Researcher: This site on the ribosomal silencing factor RsfS mixes greasy, aromatic side chains with acidic ones, so a nanobody has to cover the former without burying the latter unpartnered. What does that take?

The target sequence is: MTSEQLKDFVVKLLDEKKATNIHVIDVRGKSALTDFMVIASGTSSRQVSSLAEILQTSLHKEKIRALSLEGRSEGEWVLMDLNDVIVHLFKPEIRDHYNLETLWAEGEKSISAQRGLPSTLTP

The starting nanobody is: QVQLQESGGGLVQAGGSLRLSCAASGSIFRIILTGWYRQAPGKEREQVAGIDFRDVIGYADSVKGRFTISRDNDTVYLQMNSLKPEDTAVYYCAAIVLESDDSGRPHEYWGQGTQVTVSS

Folding the sequences together gives this model.
């Protein structure tokens, strides 16, 4: 599975499982260590944890194991490292607080449909 | 517990350079992201640059091409070249840290800030 195919697989599965605000950032040319970032929200800690479990199980069926999976038990911010693709799953308030995609979105192509995304970053 | 210590601020003439450092210490399993932020008097704090654990780097438009962020282990640097009076601000480093492999929750830490003053 190529990095683009892996990114598409992750996005499709998150969408099917009702994750919200799915945003893809293409970081090829900005990082030598990874190709894509996928950022999405779940409505609750339980949904965020469930999305992480579903991704892991589905990727395992494709013979893909994450290098790491952090934060699943708490479900506030899950980081799944698939080497070529980094997946961030957030509760909405945690995502809004950090606003990571604004920092990384400069000068690259966004794969997701960015619809009036705020440009202001507040800590 | 994690502590961030900034250093390298000071007074510099316009067109000059400074290098800021942010050293992290304490109970660190992984630093997910380190960022530099600045706040000028009477203005809101703004993000200047960031670097994550996969060396994905971003810059604010106002500093792009003049500032360079880099990382060496748990220390993050901000090289500031071609400084302008409008770069005058208190500069803060902030980091999002996992303190153990079992915690499952990252925490945000801030340094105390370092003053950068650019005279014309």
């Amino acid at each position: 599975m190529t990095s683009e195919q892996l990114k598409d697989f992750v996005v499709k599965l998150l969408d099917e499982k009702k994750a919200t605000n799915i945003h893809v950032i293409d970081v090829r040319g900005k990082s030598a260590l990874t190709d894509f970032m996928v950022i999405a929200s779940g409505t609750s800690s339980r949904q965020v944890s469930s999305l992480a479990e579903i991704l892991q199980t589905s990727l395992h069926k494709e013979k893909i194991r994450a290098l790491s999976l952090e934060g699943r038990s708490e479900g506030e911010w899950v980081l799944m490292d698939l080497n070529d693709v980094i997946v961030h799953l957030f509760k909405p308030e945690i995502r809004d607080h950090y606003n990571l995609e604004t920092l990384w979105a400069e000068g690259e192509k966004s794969i997701s449909a960015q619809r009036g995304l705020p440009s202001t970053l507040t800590p | 517990q994690v502590q961030l210590q900034e250093s390298g601020g000071g007074l510099v003439q316009a067109g000059g350079s400074l290098r800021l450092s942010c050293a992290a210490s304490g109970s660190i399993f992984r630093i997910i992201l380190t960022g530099w932020y600045r706040q000028a008097p009477g203005k809101e704090r703004e993000q200047v640059a960031g670097i994550d654990f996969r060396d994905v780097i971003g810059y604010a438009d106002s500093v792009k091409g003049r500032f360079t962020i880099s990382r060496d282990n748990d220390t993050v640097y901000l090289q500031m070249n071609s400084l302008k009076p409008e770069d005058t601000a208190v500069y803060y480093c902030a980091a999002i840290v996992l303190e153990s492999d079992d915690s499952g929750r990252p925490h945000e830490y801030w340094g105390q800030g370092t003053q950068v003053t650019v005279s014309s």

Modeller: All structures and outcomes here are computed, and none is an experimental measurement. Numbering runs sequentially along each chain, with no antibody scheme. Each trial is compared with the incumbent, the best design so far.

Researcher: What does F53V do in CDR2?

Modeller: It is expected to be a much weaker binder. The binder's Phe53 rests against the target's Leu79 and Ile86, and with valine no reliable pose emerges. Valine is probably too short to cover that hydrophobic patch.

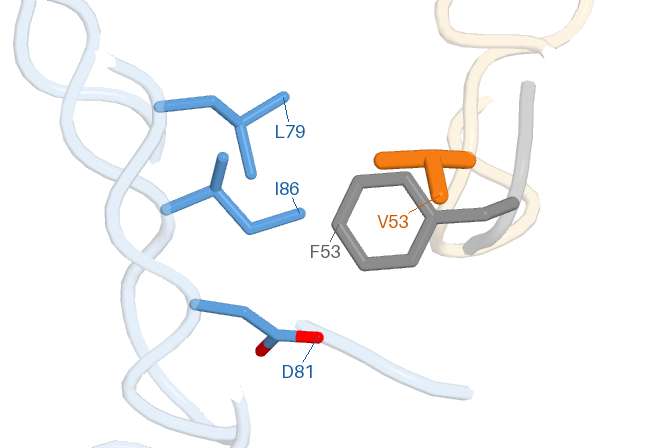
F53V beside target Leu79, Asp81 and Ile86, with the old side chain gray, the new one orange and the target's residues blue. The close-ups each come from a single predicted structure, whose polar contacts are dashed; a bond that most other predictions lack is treated as absent in the text.

Researcher: And L33G/V56F/Y59E?

Modeller: That comes out behind in the prediction, with its placement uncertain. The binder's Leu33, in CDR1, meets target Leu103 and Trp104, while its Val56, in CDR2, sits among target Val27, Met37 and Trp104. Its Tyr59 has no steady contact. Glycine may leave a gap and phenylalanine may crowd its neighbors, but the effects cannot be separated.

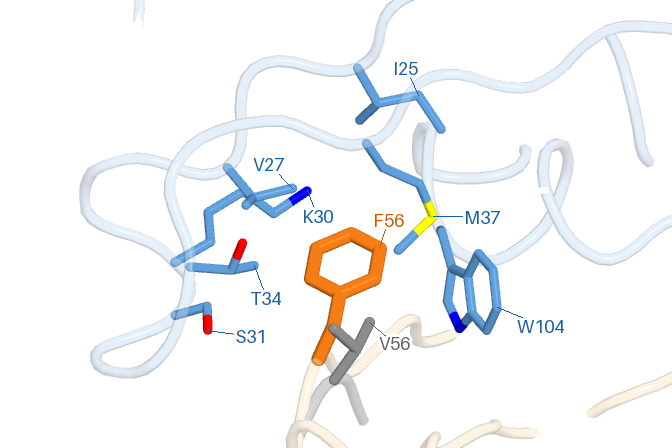
V56F with target Val27, Met37 and Trp104.

Researcher: How does F53I fare?

Modeller: It is computed to be unfavorable, though less so than valine, and again no pose is dependable. Isoleucine is amply hydrophobic, so the target's Leu79 and Ile86 may need the reach and flat face of a ring.

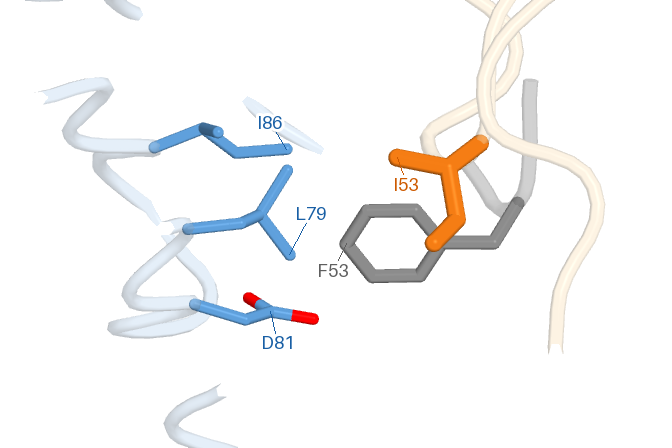
F53I with target Leu79, Asp81 and Ile86.

Researcher: What about V56E/I96F/E108W?

Modeller: The variant falls far behind in the prediction and has no settled position. In CDR3, the binder's Ile96 contacts target Trp77 and Tyr98, and its Glu108 hydrogen-bonds to target His97. The mutations add bulk there, remove that carboxylate and put a charge in Val56's hydrophobic niche. Any of these could be responsible.

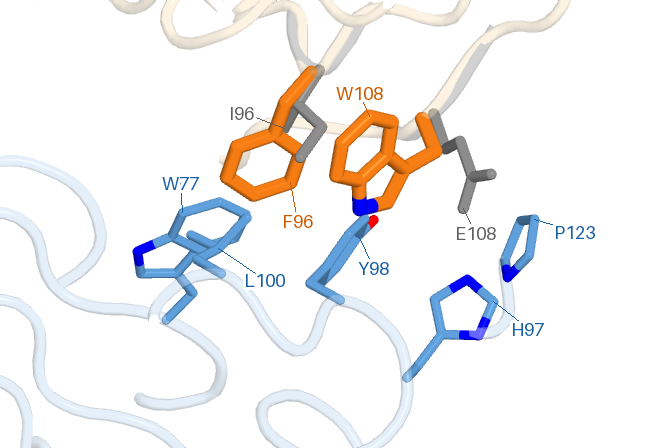
E108W/I96F laid onto the earlier design's pose, near target Trp77, His97 and Tyr98.

Researcher: What happens with P106K in CDR3?

Modeller: This is expected to be a stronger binder, and it becomes the incumbent. Lysine keeps proline's contact with target Trp77 and adds a hydrogen bond to that residue's backbone. The binder's Arg54 also gains one to the backbone of target Leu33. These added bonds plausibly explain the gain.

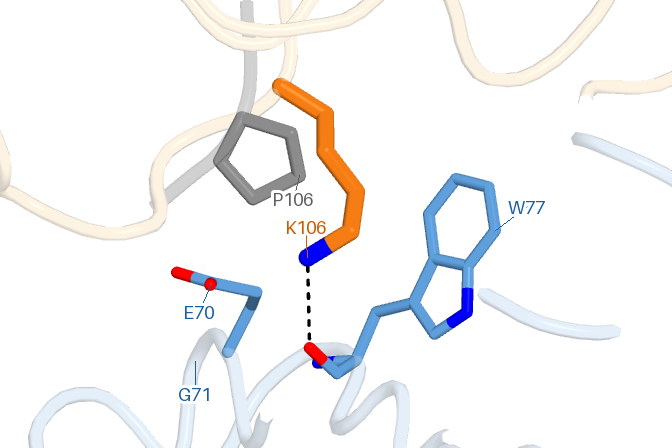
P106K with target Glu70, Gly71 and Trp77.

Researcher: And S103G, in the same loop?

Modeller: The prediction is about level, so the incumbent stays. Serine only grazes target Ser73 and Glu74, and glycine grazes just Ser73, so there is little to lose. The binder's Lys106 gains a hydrogen bond to the target's Glu70 backbone, without evident benefit.

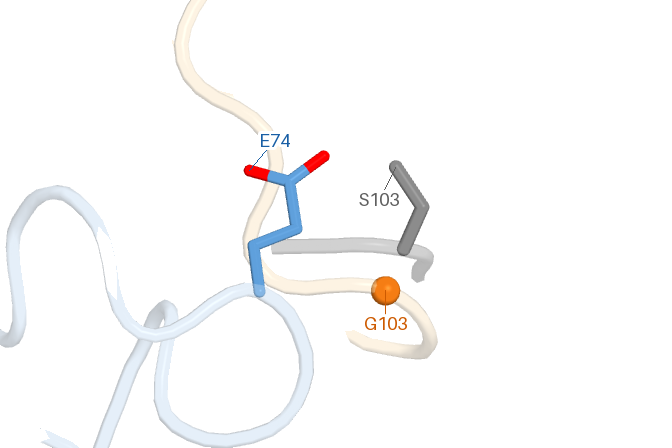
S103G near target Glu74.

Researcher: What does R54K do in CDR2?

Modeller: It is computed to be neutral and is not kept. Lysine retains the salt bridge to target Asp81, the main-chain hydrogen bond to Ser31, and contact with Leu33, Thr34 and Ile86. It loses arginine's hydrogen bonds to target Asn83 and the Leu33 backbone. A long, positive side chain appears sufficient.

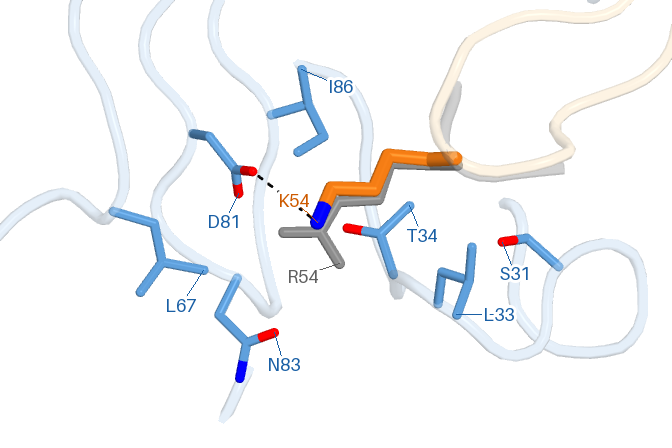
R54K among target Ser31, Leu33, Thr34, Asp81, Asn83 and Ile86.

Researcher: How about I96L?

Modeller: Leucine comes out behind in the prediction. It touches the same target residues as isoleucine, Trp77 and Tyr98, so the contacts do not explain the loss. Moving the branch farther from the backbone may worsen the fit.

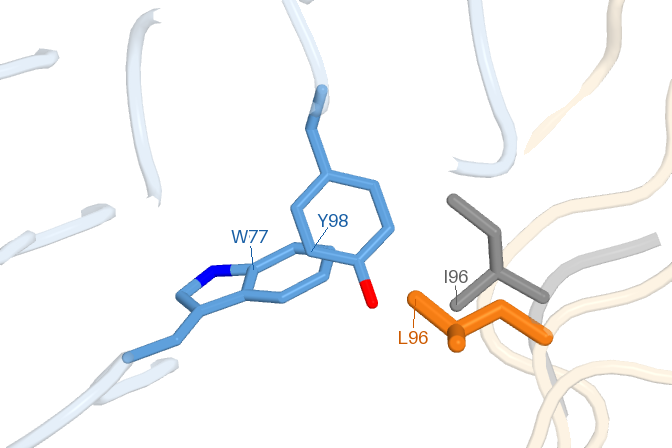
I96L with target Trp77 and Tyr98.

Researcher: And I96V?

Modeller: Valine is computed to be favorable, and joins Lys106 in the incumbent. Its target partners are again Trp77 and Tyr98. It keeps isoleucine's branching close to the backbone with one carbon fewer, which may sit more comfortably against those rings.

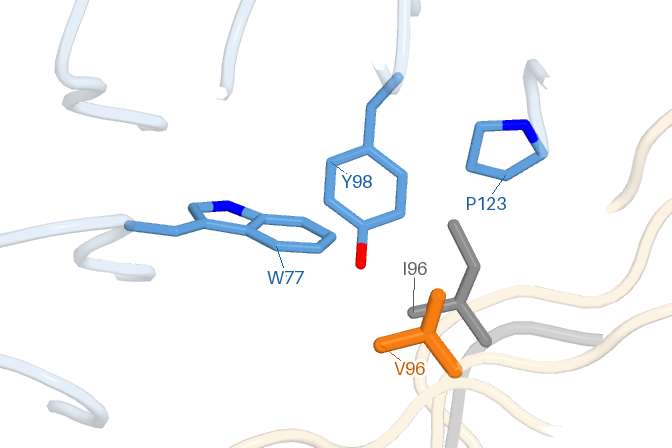
I96V with target Trp77, Tyr98 and Pro123.

Researcher: What comes of L33Q/D55N/V56T?

Modeller: A much weaker binder is expected, with no trustworthy pose. In the incumbent, the binder's Leu33 only brushes target Leu100, its Asp55 lies against target Leu33, and its Val56 contacts target Val27, Ser31, Met37 and Trp104. Threonine brings a hydroxyl into that largely nonpolar niche, a possible cost that this trial does not isolate.

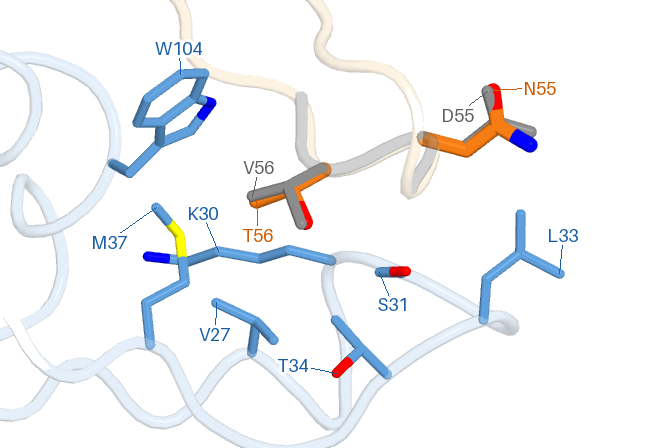
V56T/D55N laid onto the earlier design's pose, near target Val27, Leu33, Met37 and Trp104.

Researcher: And G50E/R54Y/V56K, all in CDR2?

Modeller: That is computed to be strongly unfavorable, and the nanobody cannot be placed with confidence. The binder's Gly50 lies just within reach of target Leu103 and Trp104, where glutamate may not fit. Tyrosine cannot replace Arg54's salt bridge to target Asp81, and lysine brings charge to Val56's niche. Their shares of the loss are unknown.

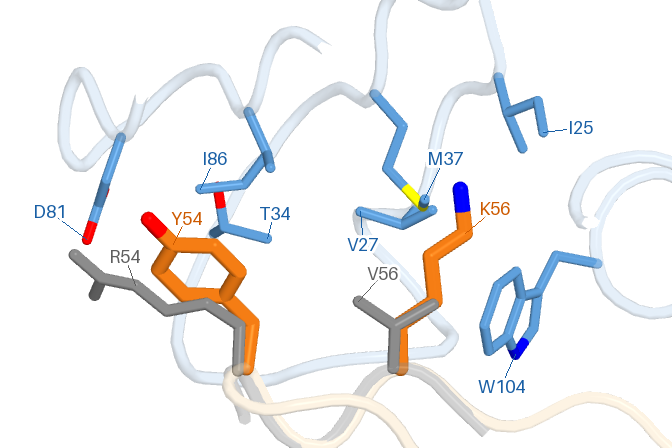
R54Y/V56K laid onto the earlier design's pose, near target Val27, Met37, Asp81 and Trp104.

Researcher: What about F53Y/S103G/K106P?

Modeller: It comes out ahead in the prediction and takes over as incumbent, with Val96 retained. The binder's Tyr53 keeps a ring against target Leu79 and Asp81, gives up Ile86, and hydrogen-bonds to Asp81. Its Gly103 remains peripheral. The restored Pro106 loses the bond to the target's Trp77 backbone but touches Glu76 and Trp77, while the binder's Leu98 gains contact with Trp77 and Leu79.

Tyrosine is a plausible source of the gain, since S103G alone was neutral and K106P undoes an earlier improvement, but no variant tests it alone.

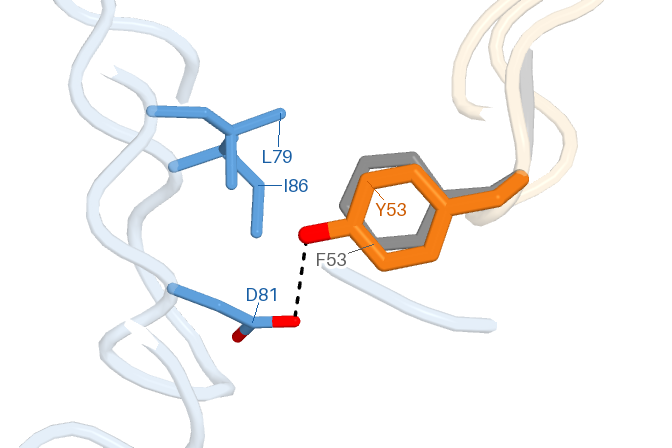
F53Y with target Leu79, Asp81 and Ile86.

Researcher: What does L98F do in CDR3?

Modeller: The prediction is essentially unchanged, and leucine stays. Phenylalanine keeps target Glu70 and Leu79 but trades Trp77 for Gly71. The binder's Gly103 gains backbone hydrogen bonds with target Ser73 and Glu74, while its Glu99 loses a bond to the target's Gly71 backbone. Gains and losses seem to cancel.

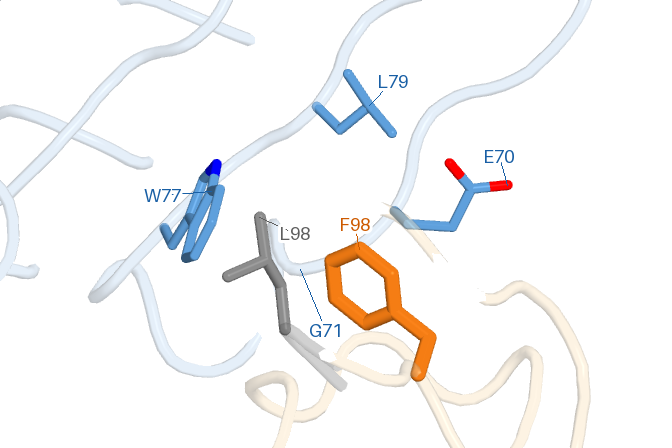
L98F, with the old binder laid onto the new pose, near target Glu70, Gly71, Trp77 and Leu79.

Researcher: And I32V/V96A/L98F?

Modeller: This is also computed to be about even, so the incumbent holds. The binder's Val32, in CDR1, still reaches target Trp77 and Leu79, its Ala96 still meets Trp77 and Tyr98, and its Phe98 makes the same trade as before. The pose shifts, and the binder's Glu108 loses a hydrogen bond to target Tyr98. The smaller side chains seem tolerated, at least in this combination.

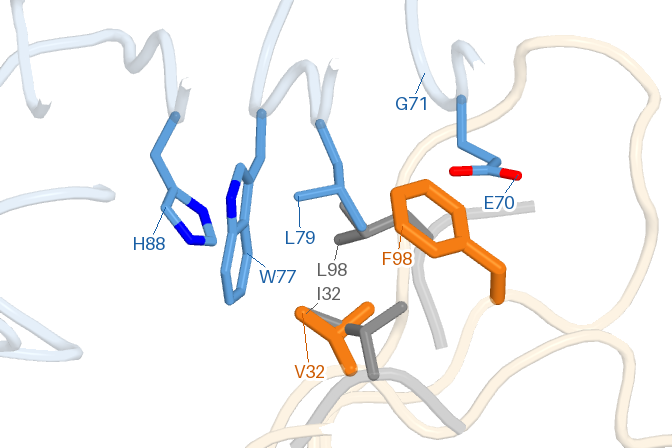
L98F/I32V with target Glu70, Gly71, Trp77 and Leu79.

Researcher: How does I32L fare?

Modeller: It is expected to be a far weaker binder. Leucine keeps target Trp77 but loses Leu79. Elsewhere, the binder's Tyr53 loses its packing against target Asp81, and its Leu98 loses target Trp77. Since isoleucine and valine both reach Leu79, branching near the backbone may help this whole cluster fit.

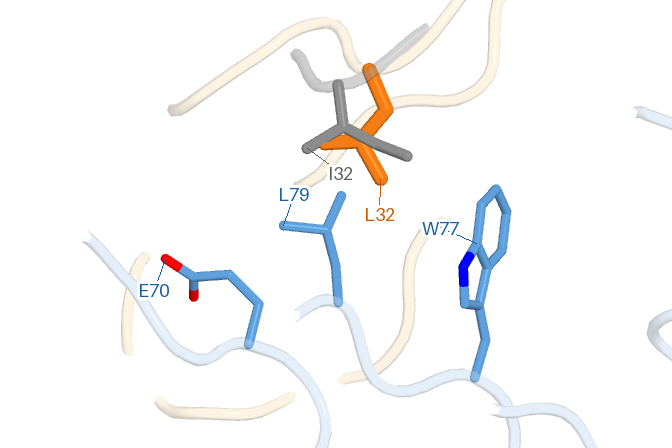
I32L with target Glu70, Trp77 and Leu79.

Researcher: What about G104K in CDR3?

Modeller: It comes out behind in the prediction. Lysine lies against target Glu74, which glycine only skims, but forms no salt bridge. Its neighbors gain main-chain hydrogen bonds to target Ser73 and Glu74, yet the binder's Ile32 and Leu98 both lose target Trp77. Contact at the edge may come at the center's expense.

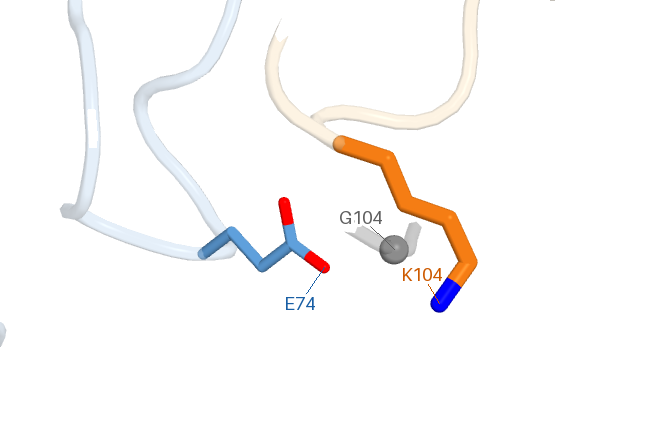
G104K beside target Glu74.

Researcher: Which design is best overall?

Modeller: The one carrying F53Y/I96V/S103G, with Pro106 as at the start. It is expected to be a much stronger binder than the starting nanobody, although its modelled interface is only moderately certain.

Its sequence is: QVQLQESGGGLVQAGGSLRLSCAASGSIFRIILTGWYRQAPGKEREQVAGIDYRDVIGYADSVKGRFTISRDNDTVYLQMNSLKPEDTAVYYCAAVVLESDDGGRPHEYWGQGTQVTVSS

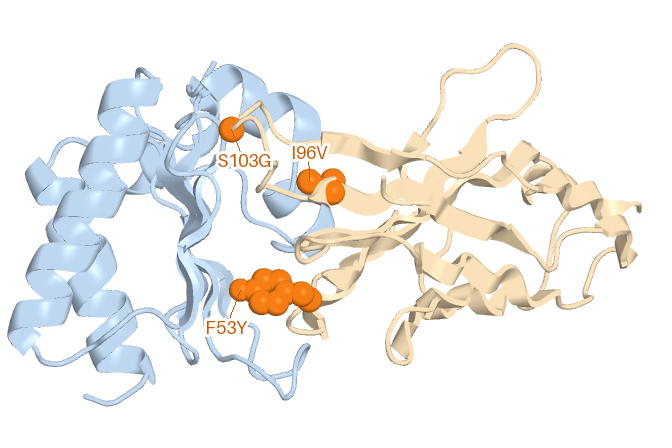
The whole final complex, with the target pale blue, the binder pale orange and side chains that differ from the start as orange spheres.

Researcher: So what does this target want from a binder?

Modeller: The predictions favor closely fitted hydrophobic cover for the target's Trp77, Leu79 and Tyr98. On the binder, that means isoleucine or perhaps valine at 32, valine at 96, and leucine or phenylalanine at 98. Position 53 suits an aromatic ring, with tyrosine able to hydrogen-bond to target Asp81, and 54 suits arginine or lysine, which pair with the same acid.

The best design also keeps Val56 against target Val27, Met37 and Trp104, although every replacement there comes with other mutations. Its Arg30 pairs with target Glu70, and its Glu108 bonds to target His97 and Tyr98, though neither is tested alone.

The predictions argue against valine or isoleucine at 53, leucine at 32 or 96, lysine at 104 and, more tentatively, bulk or polarity at 56. Throughout, they favor side chains of the right shape, since even a swap between isomers can be costly.